Sequence variants of a minibinder against a bacterial CdiI immunity protein

Target, a bacterial CdiI immunity protein domain-containing protein: MLVSKESNSMDFDHDHYEKLYPELRQFFGGYFHQDWAYIYNWQGEPPSFQVVVRDFKTNNSQAIVAQVTQELEQFIADHLTLEDDWDLGEIVNHKLLSCIYAPGLGLTYRQWLTEILTILQD

Starting minibinder, 92 residues: SEELTEEERRRVALERHIHVRSILGLVKAAIDNTDPATLNEEERELYEEMKRLVALTEKAVAEGKDKEAAAYAEEALKLFFRFMRLRSERLQ

The binder met the target through helices 1 and 3. Helix 1 faced a polar stretch comprising target Glu18, Glu23, Arg25 and Gln26, along with the loop residues Leu97 and Cys99. Helix 3 covered a more aromatic surface that included target Trp86, His94, Tyr101 and Tyr109. Every effect reported here rests on a computed assessment of a predicted interface, so neither structures nor outcomes were measured. Each candidate was made from and compared with the current lead, initially the starting design.

Candidate 1 combined Glu15Arg, His19Arg and Leu26Lys in helix 1. Glu15 had formed a salt bridge with target Arg25, His19 had hydrogen-bonded to the backbone of target Asn93 and His94, and Leu26 had touched target Cys99. The candidate ranked far worse and could not be placed reliably. Repulsion from target Arg25 and added charge near the loop were plausible causes, though their effects could not be separated.

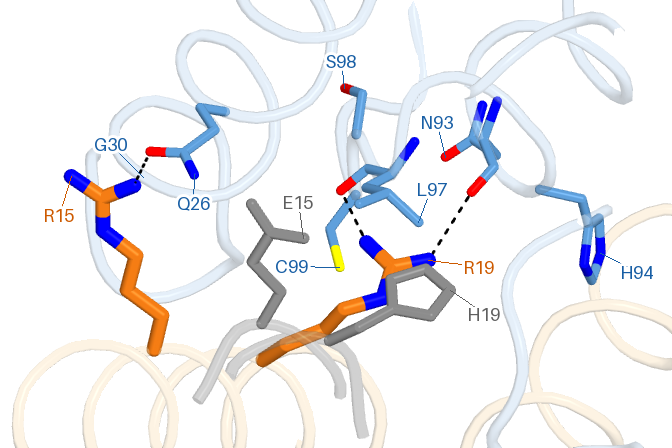
His19Arg and Glu15Arg near target Gln26, His94 and Leu97, with old side chains gray, new ones orange and target residues blue. These views use one predicted model apiece and draw its polar contacts as dashes; the discussion ignores those that don't recur across predictions.

Candidate 2 carried Met84Gln, at a helix 3 position that had rested against target Tyr101. Computed binding went down, and the binding mode became uncertain. A polar amide probably suited the aromatic ring less well than the similarly sized but hydrophobic methionine.

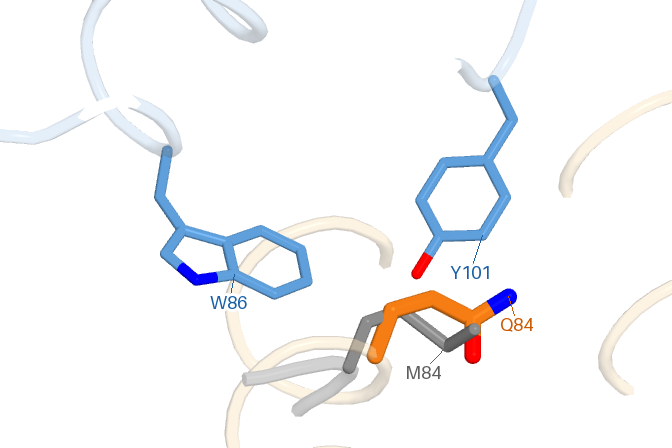
Met84Gln beside target Trp86 and Tyr101.

In candidate 3, Val12Trp and Arg16Met in helix 1 accompanied Phe80Met in helix 3. Val12 had grazed target Glu18, Arg16 had lacked a consistent partner, and Phe80 had leaned on target Tyr101. The set was expected to hurt greatly, and no dependable complex emerged. Either a lost aromatic pairing or new hydrophobic groups near acidic target residues could have contributed.

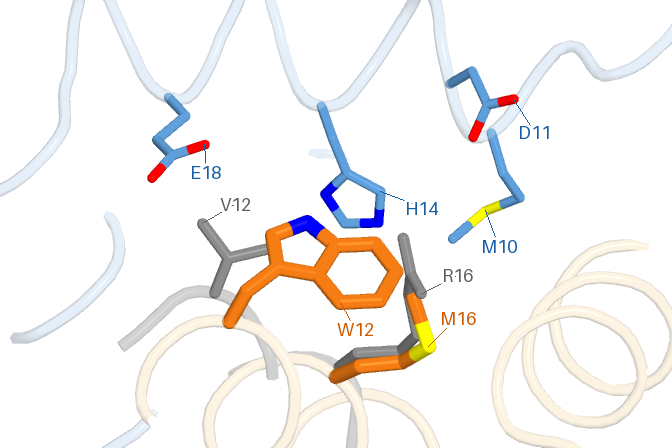
Val12Trp and Arg16Met overlaid on the lead's pose, near target Asp11, His14 and Glu18.

Candidate 4 brought together Arg21Lys, Leu26Lys and Phe81Trp. Arg21 had brushed target Gln34, Leu26 had met target Cys99, and Phe81 had sat among target Trp86, Gly89, Glu90, Asn93 and Tyr109. Computed binding dropped sharply, leaving the binder's position unresolved. Tryptophan may have been too large for its site, but Leu26Lys, shared with candidate 1, was also a suspect.

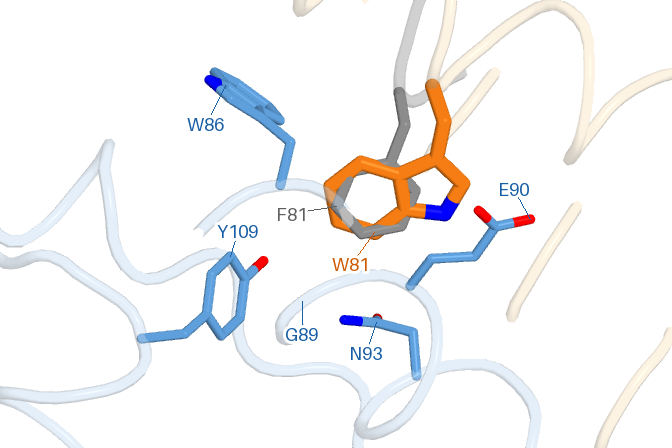
Phe81Trp among target Trp86, Gly89, Glu90, Asn93 and Tyr109.

Candidate 5, Arg21Ser, shortened the helix 1 side chain that just reached target Gln34. It ranked about the same and was not kept. The binder shifted, and serine made a similarly marginal contact, suggesting that neither length nor charge mattered much here.

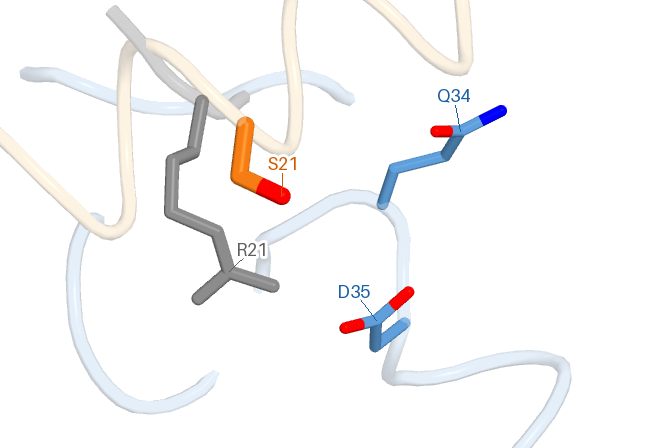
Arg21Ser near target Gln34 and Asp35.

Glu74Trp, in candidate 6, replaced a helix 3 glutamate that had lain against target His94 and hydrogen-bonded to it. The mutation was expected to hurt. No reliable arrangement was predicted, perhaps because the bulky indole could not accept a hydrogen bond as the carboxylate could.

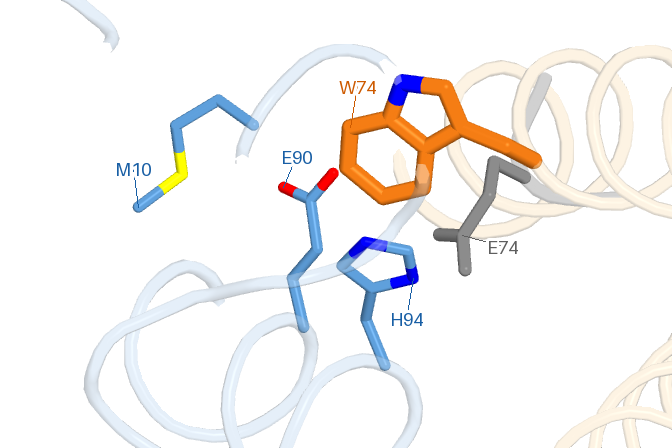
Glu74Trp near target Met10, Glu90 and His94.

Candidate 7 contained Arg11Ile, Arg21Gln and Leu77Ile. Arg11 had formed a salt bridge with target Glu23, Arg21 had skimmed target Gln34, and Leu77 had fitted against target Asn93 and His94. It ranked worse, with no well-defined placement. Since position 21 had tolerated serine, the lost charge at 11 or the altered branching at 77 seemed likelier causes.

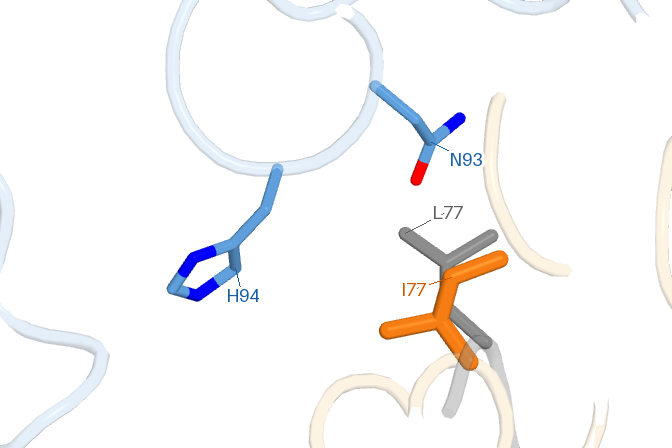
Leu77Ile beside target Asn93 and His94.

Candidate 8 introduced Ala70Arg, Ala71Leu and Lys78Tyr into helix 3. Neither alanine had engaged the target consistently, and Lys78 had only grazed target Glu90. Computed binding went up, and this became the current lead. Arg70 and Leu71 had no regular partners either, and Tyr78 only just reached target Glu90, so the contacts did not explain the gain or single out a mutation.

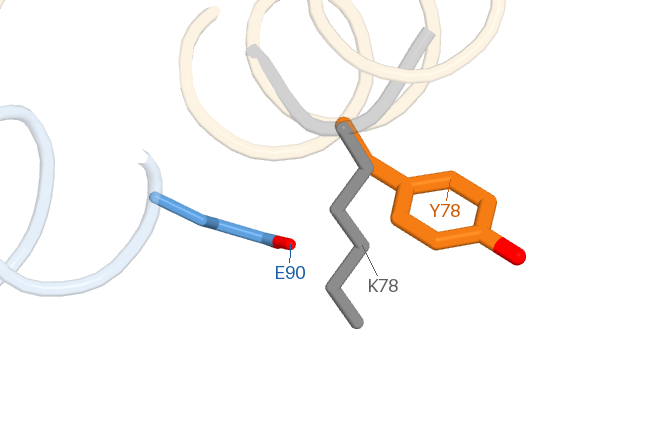
Lys78Tyr next to target Glu90.

In candidate 9, Phe81Ser removed the ring that had lain over target Gly89 and its neighbors. The candidate ranked worse than the current lead. The binder moved, and Ser81 touched only target Glu90. Glycine can leave a hollow on a helix surface, and serine was presumably too small to fill it.

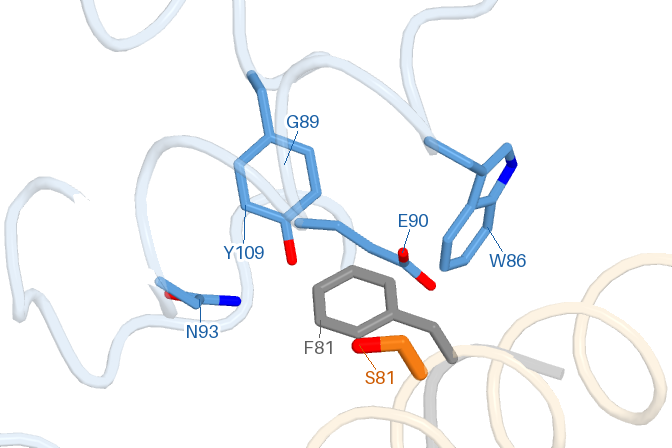
Phe81Ser with target Trp86, Gly89, Glu90, Asn93 and Tyr109.

Candidate 10 carried Leu26Trp, at a helix 1 position that touched target Asn93 and Cys99 in the current lead. Computed binding fell steeply, and the complex was no longer predicted with confidence. The space beside the target loop may have been too tight for an indole.

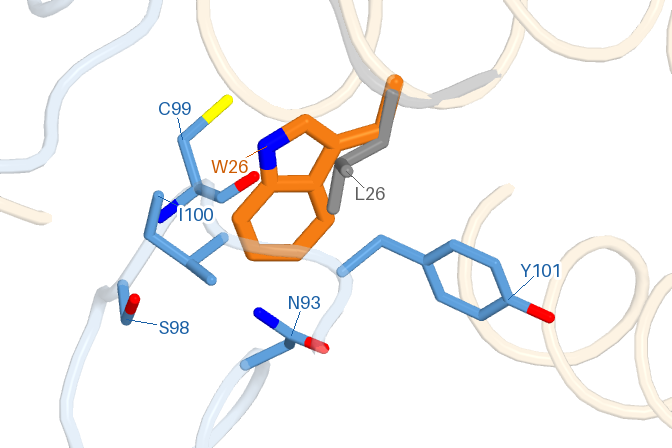
Leu26Trp superimposed on the lead's pose, near target Asn93, Cys99 and Tyr101.

Candidate 11 made the helix 3 change Arg85Phe. The arginine had formed a salt bridge with target Asp84 while lying against target Trp86. This variant ranked far worse and gave no trustworthy placement. Phenylalanine could in principle pack against tryptophan but could not pair with aspartate, which suggested that the charge mattered.

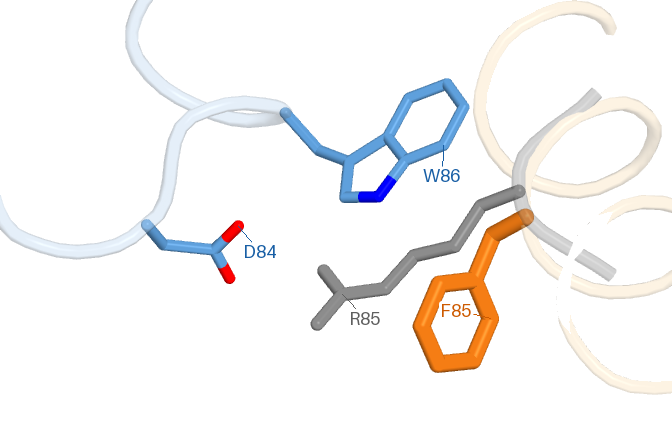
Arg85Phe overlaid on the lead's pose, beside target Asp84 and Trp86.

Ser88His, in candidate 12, altered a residue one turn further along helix 3 that also touched target Trp86. It was expected to help and was carried into the current lead. His88 kept that contact while the binder shifted, bringing binder Glu15 near the like-charged target Glu18. The imidazole probably offered the tryptophan a broader packing surface, enough to outweigh any repulsion.

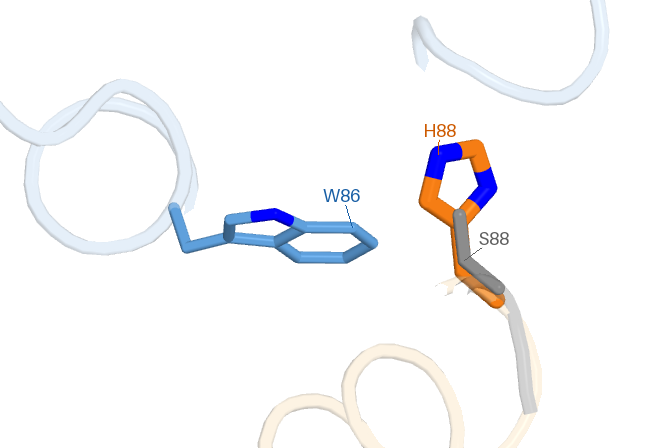
Ser88His beside target Trp86.

Candidate 13 carried Leu71Asn, replacing a helix 3 leucine that had no persistent target contact. It ranked better and became the current lead. Asn71 lightly touched target Met10, while elsewhere binder Leu4 gained packing against target Glu18 and binder Arg16 a hydrogen bond to target His14. The benefit may therefore have been indirect, arising from how the binder's N-terminal region settled.

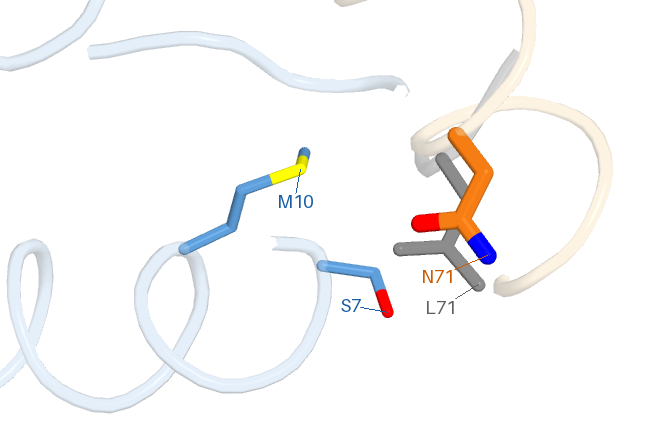
Leu71Asn near target Ser7 and Met10.

In candidate 14, Ser22Asn enlarged a helix 1 residue that had hydrogen-bonded to the backbone of target Gln34 and touched target Cys99. Computed binding went down. Asn22 bonded to the target backbone at Gly29, Gln34 and Leu97 and lay against target His33 and Cys99, but binder Leu4 lost its packing with target Asp15, Glu18 and Lys19. The richer local bonding apparently came at the expense of fit elsewhere.

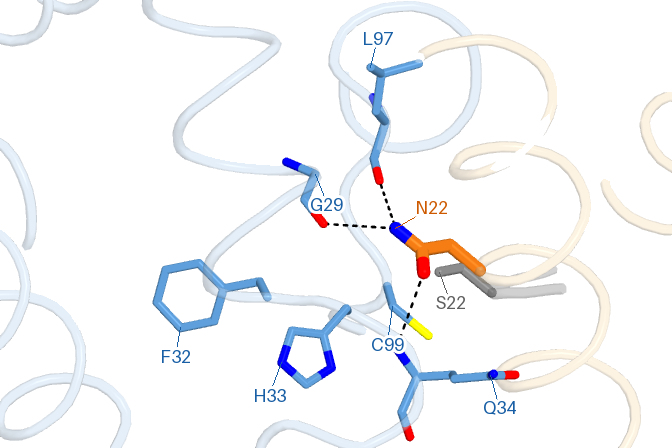
Ser22Asn among target Gly29, His33, Gln34, Leu97 and Cys99.

Candidate 15 combined Arg11Tyr, Glu15Gln and Arg85Tyr. In the current lead, these positions formed salt bridges with target Glu18, Arg25 and Asp84, respectively. The combination ranked far worse, and its docking was uncertain. Losing the charge pairs was the likely reason, although an aromatic residue at 85 alone had already caused a large drop, so the roles of 11 and 15 remained open.

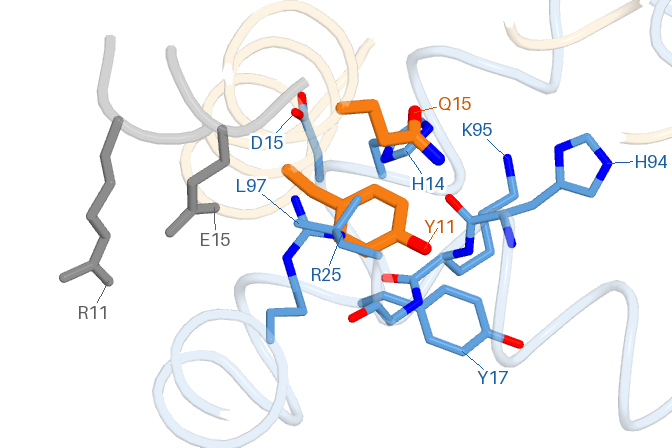
Glu15Gln and Arg11Tyr laid onto the lead's pose, near target Asp15, Arg25 and Leu97.

Candidate 16, Phe81Gln, replaced the helix 3 ring then seated against target Gly89, Glu90, Asn93 and Tyr109. The mutation was expected to hurt severely, and no clear binding mode remained. A flexible polar side chain presumably could not substitute for a flat hydrophobic one, in keeping with the serine result.

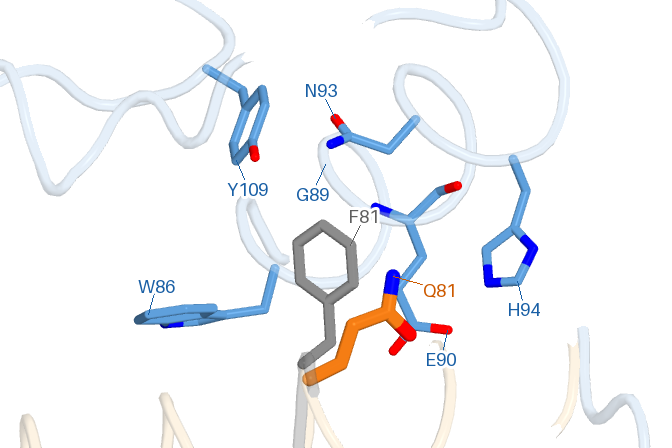
Phe81Gln superimposed on the lead's pose, among target Gly89, Glu90, Asn93 and Tyr109.

Candidate 13 was the best design overall. It differed from the start by Ala70Arg, Ala71Asn, Lys78Tyr and Ser88His, ranked far better, and had a confidently predicted interface.

Final sequence: SEELTEEERRRVALERHIHVRSILGLVKAAIDNTDPATLNEEERELYEEMKRLVALTEKAVAEGKDKEARNYAEEALYLFFRFMRLRHERLQ

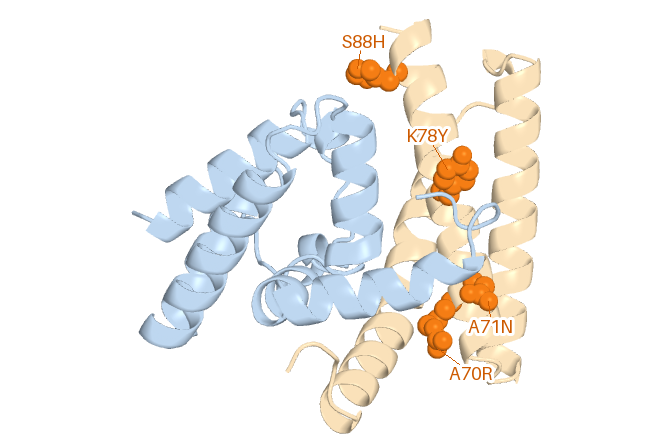
The final complex, with the target pale blue, the binder pale orange and side chains that differ from the start as orange spheres.

Against this target, the predictions favored a hydrophobic face on binder helix 3, with Phe81 over target Gly89 and Tyr109, Phe80 and Met84 against target Tyr101, and Leu77 against target Asn93 and His94. Single mutations supported positions 81 and 84, whereas 77 and 80 were changed only in combinations. Polar residues flanked this face, with glutamate preferred at 74 near target His14 and His94, arginine at 85 for target Asp84, and histidine over serine at 88 for target Trp86. At peripheral position 71, asparagine ranked above leucine.

On helix 1, the predictions favored a small serine at 22 and leucine at 26. The best design also retained His19 for a target backbone hydrogen bond, and Glu8, Arg11, Glu15 and Arg16 opposite target Lys19, Glu18, Arg25 and Asp11, though none of these was tested alone. The changes to avoid, as computed, were polar replacements at 81 and 84, tryptophan at 26 or 74, an aromatic ring at 85, and asparagine at 22, despite its extra hydrogen bonds.